A tryptophan surrounded by leucines and isoleucines marks the binding site on this target, a putative esterase from Clostridium saccharobutylicum. The binder is a 76-residue helical minibinder.

Target sequence: MSIVCIGDSLTFGYGVKESDNWGSILSTKIKENLINKGIPGNTTTEMKERFIEDVVNHKPCKVLIMGGTNDVFLNFRIDDILNNINTMVQMCEINNIIPIILTPLPVKDNIQVKTWFEDMDYKKVNKSLAELSSFLINYGEEKNIKCIDLGALLLEEGKIID

Starting design: MLSLSEIIAEVLLIILLEDDDDPEEYADAIEELIRNGNEDAVLALLRIAYKAVDKNNPEYKEYFKELYEEYRKRSR

Here is the predicted structure of the unmutated complex.
Amino acid sequence: MSIVCIGDSLTFGYGVKESDNWGSILSTKIKENLINKGIPGNTTTEMKERFIEDVVNHKPCKVLIMGGTNDVFLNFRIDDILNNINTMVQMCEINNIIPIILTPLPVKDNIQVKTWFEDMDYKKVNKSLAELSSFLINYGEEKNIKCIDLGALLLEEGKIID
Amino acid sequence: MLSLSEIIAEVLLIILLEDDDDPEEYADAIEELIRNGNEDAVLALLRIAYKAVDKNNPEYKEYFKELYEEYRKRSR
């Protein structure tokens, strides 16, 4: 049996050694074969467009879906992000795949990001990501689909772990 | 001390074990993370798992609640 992880840069493991990305670490702890389908820079539209090839055709028992960060960077509407997520969930239902939605992590105000996007308003972006996360959580509740609030790992109540 | 990637992996492991028929393995994974994790990571994990369990496995709700309160008392 296999599990697919579909997403963007964090799912891909951009900027970390392959053995140290979360998917590689998780793969050493589970029975299933974990297939990483993260693509840096992907929006939920691009994830939807490749969902059959990268997820359905592998016939996984479960898929971890994490996206929306790049959509927010590109100022896409939250409704459009949710529609793309819903389309991917419907594909899971048709193909007997259990979807698990992971909320996006807030972006860090670090020196590398400042180098590329000096004018980026991190407060505005993180506010939009928190709003998206709230809608994803509500969506999961309404559809009886697991939605894991990974953004909680970096909440004001806790320190950034890395 | 666990990295962000390690914390994400442990959270997802626990969530994936939640659907298992072996509640002892599930509890063992949680106890291992509590024993080996840093304070902020453990509290964040317990908060995330508590919300997920409340909806899917209410029997584990009291277990998580007790672990969270016990850990918080020790951490002050």

At the start, the binder's first helix lays I8 and L12 against that tryptophan, the target's W22, and forms salt bridges with the target's K29, K62 and K146. Its third helix rests on the target's L153. All structures here are computed, and each outcome is inferred from a predicted interface rather than measured. Each candidate is built on the working design, meaning the best one so far.

## Candidate 1

With L4→F/D40→S/R47→A/I48→A, the binder is predicted to end up binding worse. No reliable pose emerges, so only the old contacts offer clues. The two alanines remove a salt bridge to the target's E157 and shorten a side chain resting on its L153, which may loosen the third helix's hold. The edits are dropped.

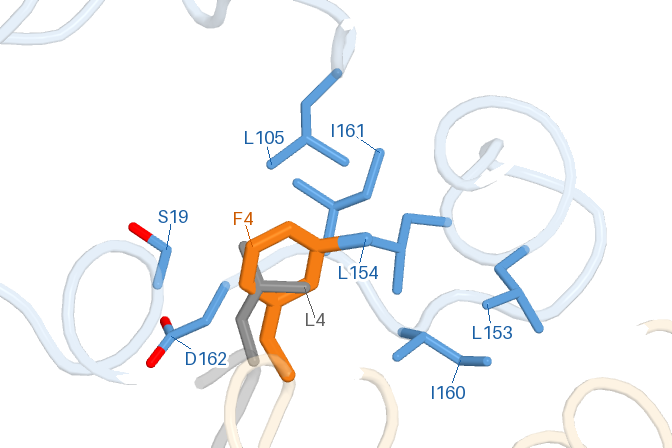
L4→F, with the old side chain in gray, the new one in orange, and target residues including L105, L153 and L154 in blue. These views use one predicted model apiece and draw its polar contacts as dashes; a bond that most other predictions lack is treated as absent in the text.

## Candidate 2

As far as predicted binding goes, L12→E/L16→I/A52→K is detrimental. The binder cannot be placed with confidence. In the working design, L12 sits among the target's W22, L26 and L102, where burying a carboxylate would probably be costly, though the other edits may contribute. The starting design stays.

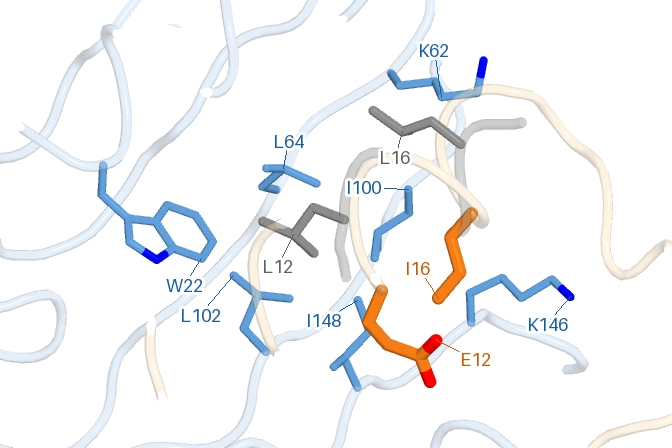
L12→E/L16→I near the target's W22, L64 and L102.

## Candidate 3

For L4→I/S5→N/L45→V/I48→V, modelled binding to the target is much higher. Early in the first helix, residue 4 moves from the target's L105 to its L154. N5 lies against the target's D20, N21 and W22, and hydrogen-bonds to the backbone of W22 where serine bonded to that of D20.

On the third helix, V48 covers the target's A152 as well as L153, while V45 only grazes L153. The binder's unedited V11 and L16 gain the target's L153 and K62, respectively. Both helices seem to seat more closely, though no single edit can take the credit. All four enter the working design.

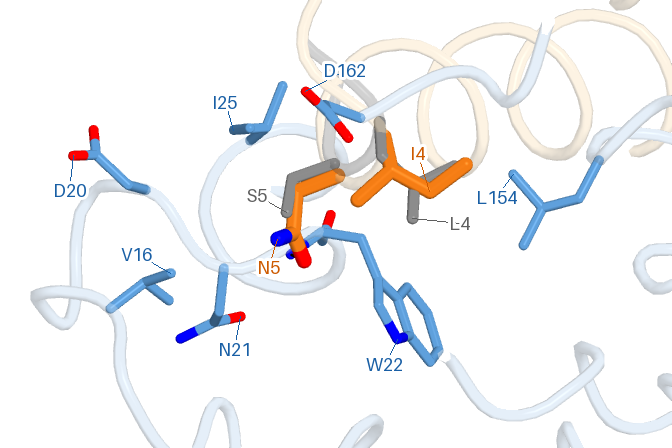
L4→I/S5→N beside the target's D20, N21, W22 and L154.

## Candidate 4

In silico, the affinity of S3→N/I8→W/I15→L/D19→Y declines sharply relative to the working design. With no dependable pose, the cause is uncertain. Tryptophan may be too large for position 8, beside the target's W22, and tyrosine cannot keep D19's salt bridge to the target's K62. None of the edits is kept.

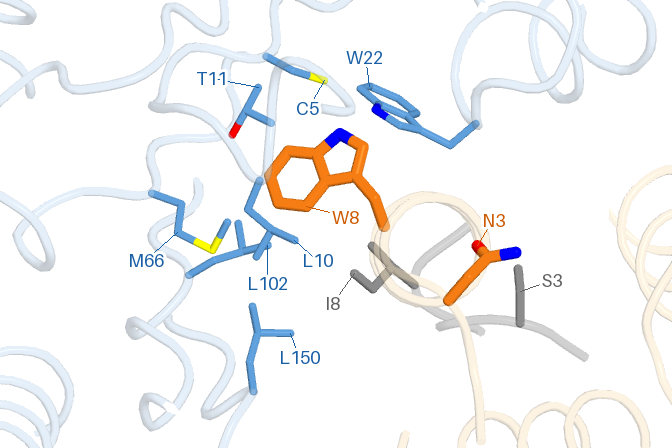
S3→N/I8→W with the target's L10, W22, L102 and L150.

## Candidate 5

As a variant of the working design, I4→V/N5→T/E6→P/E18→K is predicted to be a far weaker binder. Its placement is unresolved. Proline may disturb the start of the first helix, and lysine at 18 puts a positive charge where glutamate paired with the target's K146. The candidate is set aside.

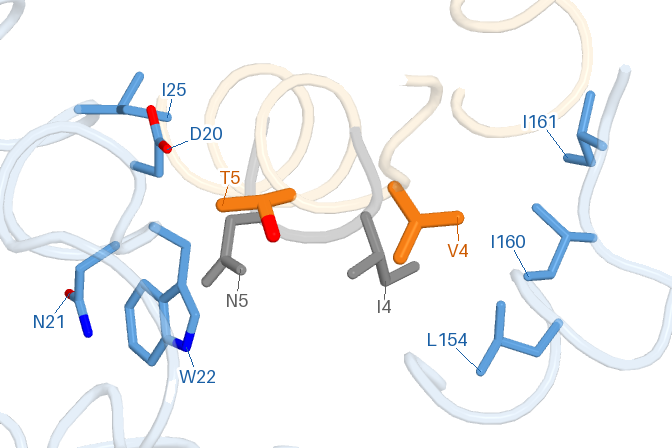
I4→V/N5→T near the target's N21, W22 and L154.

## Candidate 6

As for I4→Y/E18→Q/D19→E/K55→E, the binder is expected to end up binding worse. Y4 leaves the target's L154 for its L105 and I161. Neutral Q18 gives up the salt bridge to the target's K146, but E19 picks that lysine up in place of a bridge to K62. Loop residue 55 loses only a glancing contact. These exchanges show no clear culprit, and the working design stands.

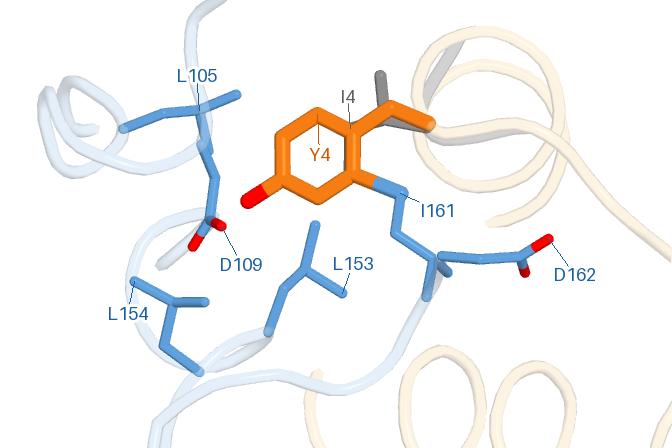
I4→Y among the target's L105, L154 and I161.

## Candidate 7

For computed binding, I4→Y/N5→L/D40→W/V48→I is detrimental. L5 touches the target's V16 and W22, but its side chain cannot make asparagine's hydrogen bond. Y4 again leaves the target's L154, and I48 loses its A152. These losses may outweigh W40's new packing against the target's E157 and G158. The edits are discarded.

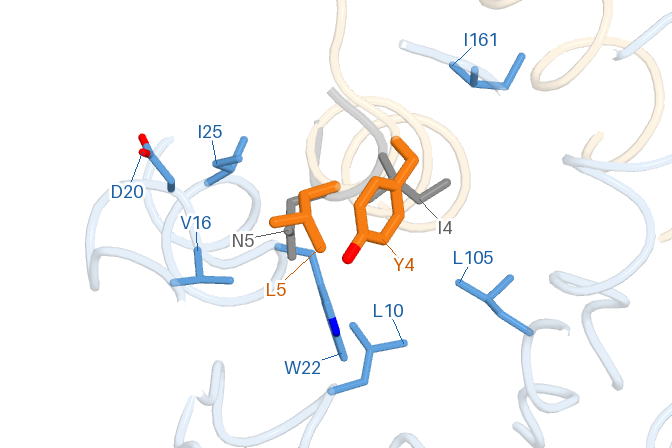
I4→Y/N5→L beside the target's V16, W22 and L105.

## Candidate 8

For N5→D/L12→W/E18→D/A52→G, predicted binding is lower. D5 and D18 preserve their predecessors' polar contacts, while G52 nearly loses the target's I148. W12 keeps leucine's partners and reaches further, to the target's L64, M66 and I100. However, the binder shifts, and its I7 and V11 come off the target's L153. The large ring may win local contacts at the expense of the whole helix's fit. Nothing carries forward.

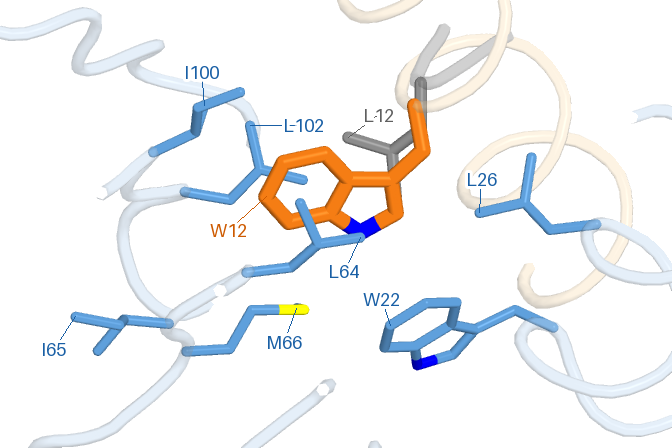
L12→W among the target's W22, L26, L64, M66, I100 and L102.

## Candidate 9

The computed affinity of I4→Y/N5→S/E18→Q/A52→V falls far below that of the working design. Y4 swaps the target's L154 for its K108 and C-terminal residues, and S5 returns the hydrogen bond to the target's D20. V52 still meets the target's I148, but Q18 has no salt bridge. The binder's I7 and V11 again lose the target's L153, suggesting a poorly seated first helix. The edits are dropped.

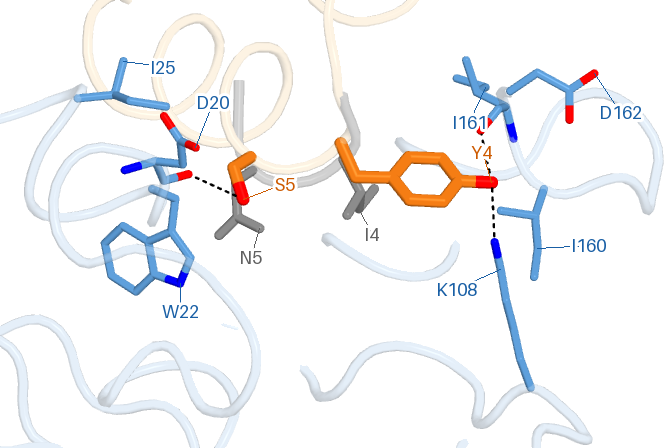
I4→Y/N5→S with the target's D20, W22, K108 and I161.

## Candidate 10

Compared with the working design, I15→K/L16→I/A52→I is a much weaker predicted binder. There is no trustworthy pose to inspect. The binder's I15 and A52 both rest on the target's I148, so adding charge at one and bulk at the other could spoil a shared nonpolar contact. The working design is unchanged.

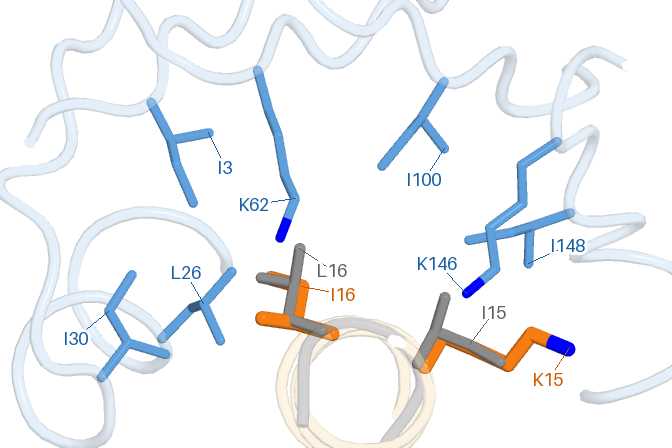
I15→K/L16→I near the target's L26, K62, K146 and I148.

## Candidate 11

With E6→K/I7→W/I15→T/D20→S, the binder is modelled as binding far worse. W7 spreads over the target's L150, L153 and L154, while K6 stays peripheral. T15 loses the target's K146, and S20 forfeits a salt bridge to its K62. The pose also moves: the binder's V11 and V48 leave the target's L153, and E10 no longer pairs with the target's K29. Tryptophan may be displacing its neighbours. The edits are not kept.

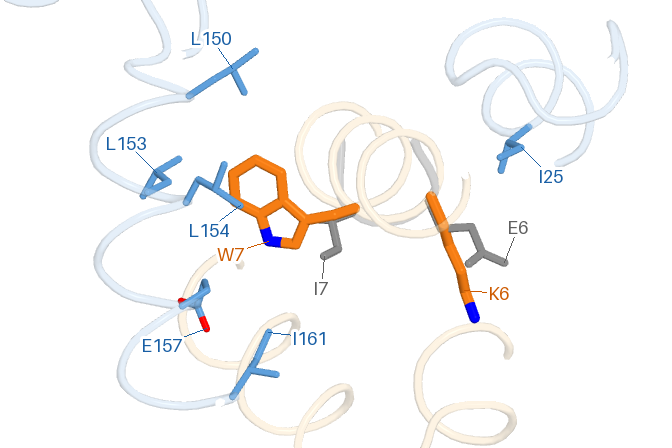
E6→K/I7→W beside the target's I25, L150, L153 and L154.

## Candidate 12

As far as expected binding goes, N5→Y/E10→D/L13→W/E25→W is strongly detrimental. Y5 reaches the target's L10 and V16 but loses the hydrogen bond to W22. W13 gains a bond to the backbone of the target's K29 while leaving L26. D10 keeps its salt bridge, and W25, on the second helix, makes no lasting contact. The lost bond at position 5 may contribute, but the contacts hardly explain so large a drop. The working design stays.

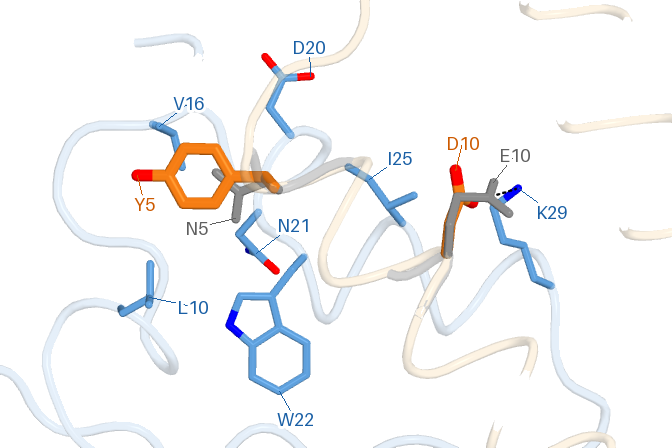
N5→Y/E10→D with the target's L10, V16, W22 and K29.

## Candidate 13

For I7→M/E10→Q/L13→Y/D40→K, computed binding is higher. M7 holds on to the target's L153, and Y13 lies along its K29 and I30 rather than L26 and K29. Q10 gives up the salt bridge to K29, but the binder's own E32 takes it over. On the third helix, K40 pairs with the target's E156, where aspartate had no steady partner. Better charge matching is one plausible reason for the gain. All four edits join the working design.

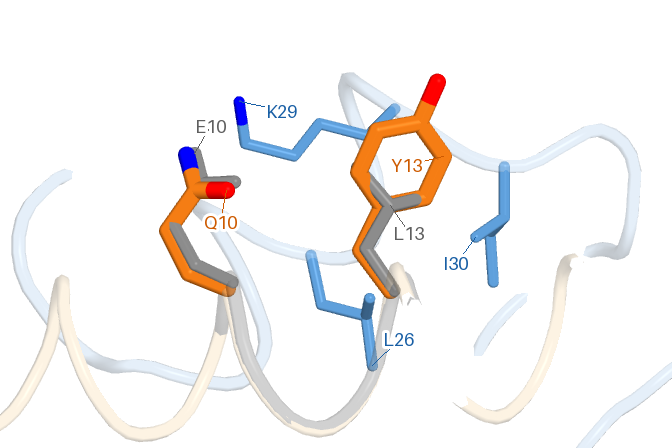
E10→Q/L13→Y beside the target's L26, K29 and I30.

## Candidate 14

In silico, the affinity of I15→V/L16→Q/P58→A/F64→L improves over the working design. V15 keeps the target's K146 and I148. Q16 trades packing against the target's I3, L26 and K62 for a hydrogen bond to its E32, suggesting that this charged edge suits a polar side chain.

Elsewhere, the binder's I8 reaches the target's L10, and the backbone of A52 bonds to the target's K146. A58 and L64, on the fourth helix, have no stable contact with the target, so any effect of theirs is probably indirect. All four edits carry forward.

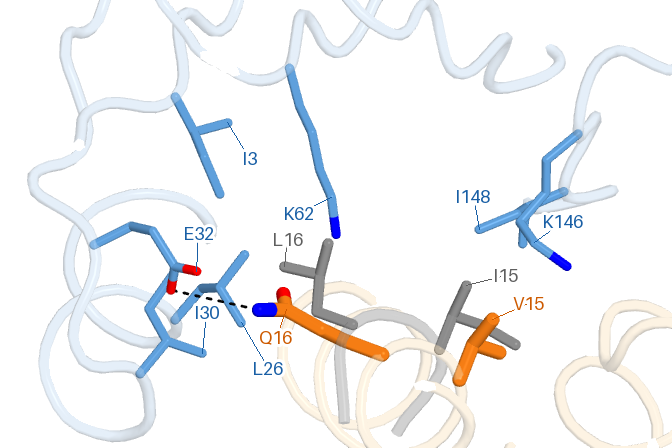
I15→V/L16→Q near the target's E32, K62, K146 and I148.

## Candidate 15

As a variant of the working design, E18→A/V53→I/N57→R is predicted to be a stronger binder. A18 gives up the salt bridge to the target's K146, and the binder's D19 switches to that lysine from K62. In the loop, I53 only brushes the target's K146, as valine did, and R57 finds no steady partner. The binder's E32 also loses its bridge to the target's K29. The contacts do not readily explain the gain, but the edits enter the working design.

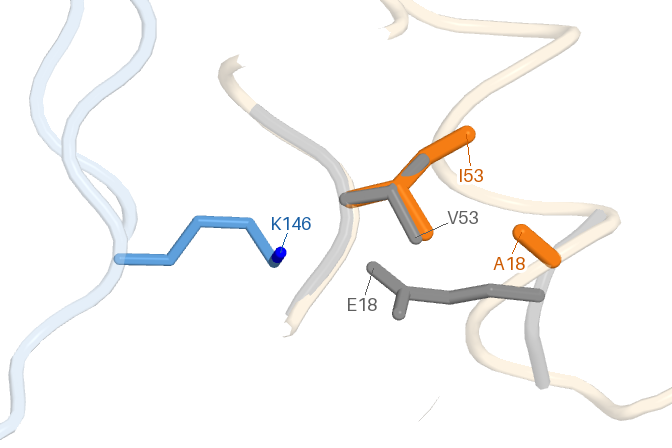
E18→A/V53→I around the target's K146.

## Candidate 16

As for E6→Q/Q16→L/R47→Y/A52→L, the binder is predicted to end up binding worse. L16 and Y47 replace hydrogen bonds to the target's E32 and L155 backbone with packing. L52 adds the target's C147, while Q6 eases off its I25. The binder's I4, M7 and V11 lose the target's L154, L153 and L150, respectively. The new packing apparently does not repay these losses, and the edits are dropped.

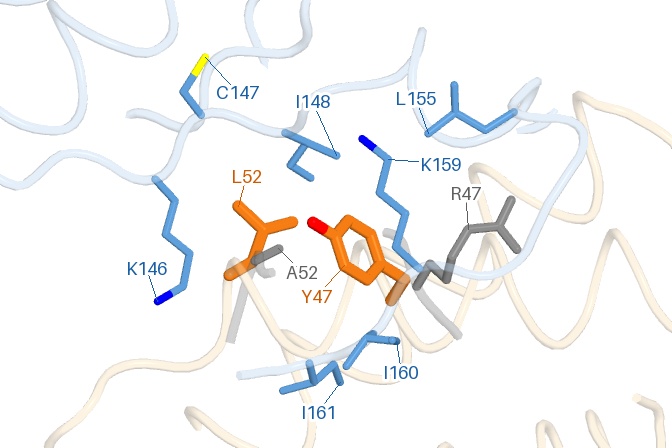
R47→Y/A52→L with the target's C147, I148, L155, K159 and I161.

## What the predictions favor

The best design is candidate 15, which combines its own edits with those of candidates 3, 13 and 14 and is predicted to bind far better than the start.

Final design: MLSINEMIAQVLYIVQLADDDDPEEYADAIEELIRNGNEKAVLAVLRVAYKAIDKNRAEYKEYLKELYEEYRKRSR

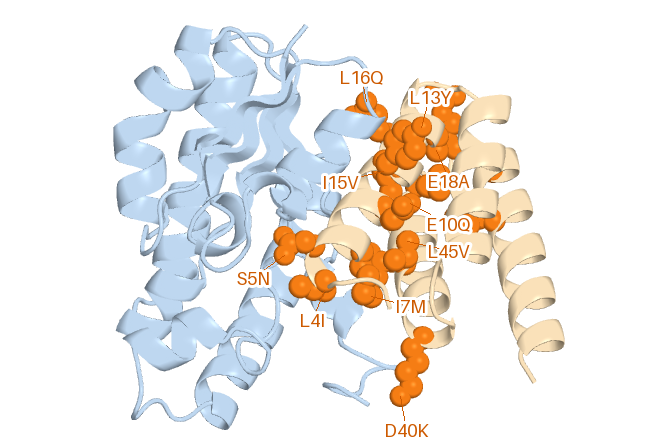
The whole final complex, with the target in pale blue, the binder in pale orange, and side chains that differ from the start as orange spheres.

Every candidate changes several residues, so preferences at single positions are inferences. The predictions favor a first helix with a face of small to medium nonpolar side chains. I8, A9 and L12 surround the target's W22, while I4, M7 and V11 meet its L153. The third helix adds compact residues, with A44 and V48 on the target's L153 and A52 on its I148.

Around this core, they favor hydrogen bonds from N5 to the target's W22 backbone, from Q16 to its E32, and from R47 to its L155 backbone. The aromatic Y13 covers the target's K29 and I30, and V15 and the acidic D19 and D54 gather around its K146. The salt bridges from binder positions 10 and 18 appear dispensable, at least alongside the accompanying edits.

The predictions disfavor candidates with tryptophan at binder positions 7, 8 or 12, an aromatic ring at 4, a charge at 12 or 15, or any tested replacement of N5 or A52. Above all, they favor keeping both helices seated across the site over adding contacts through one large side chain.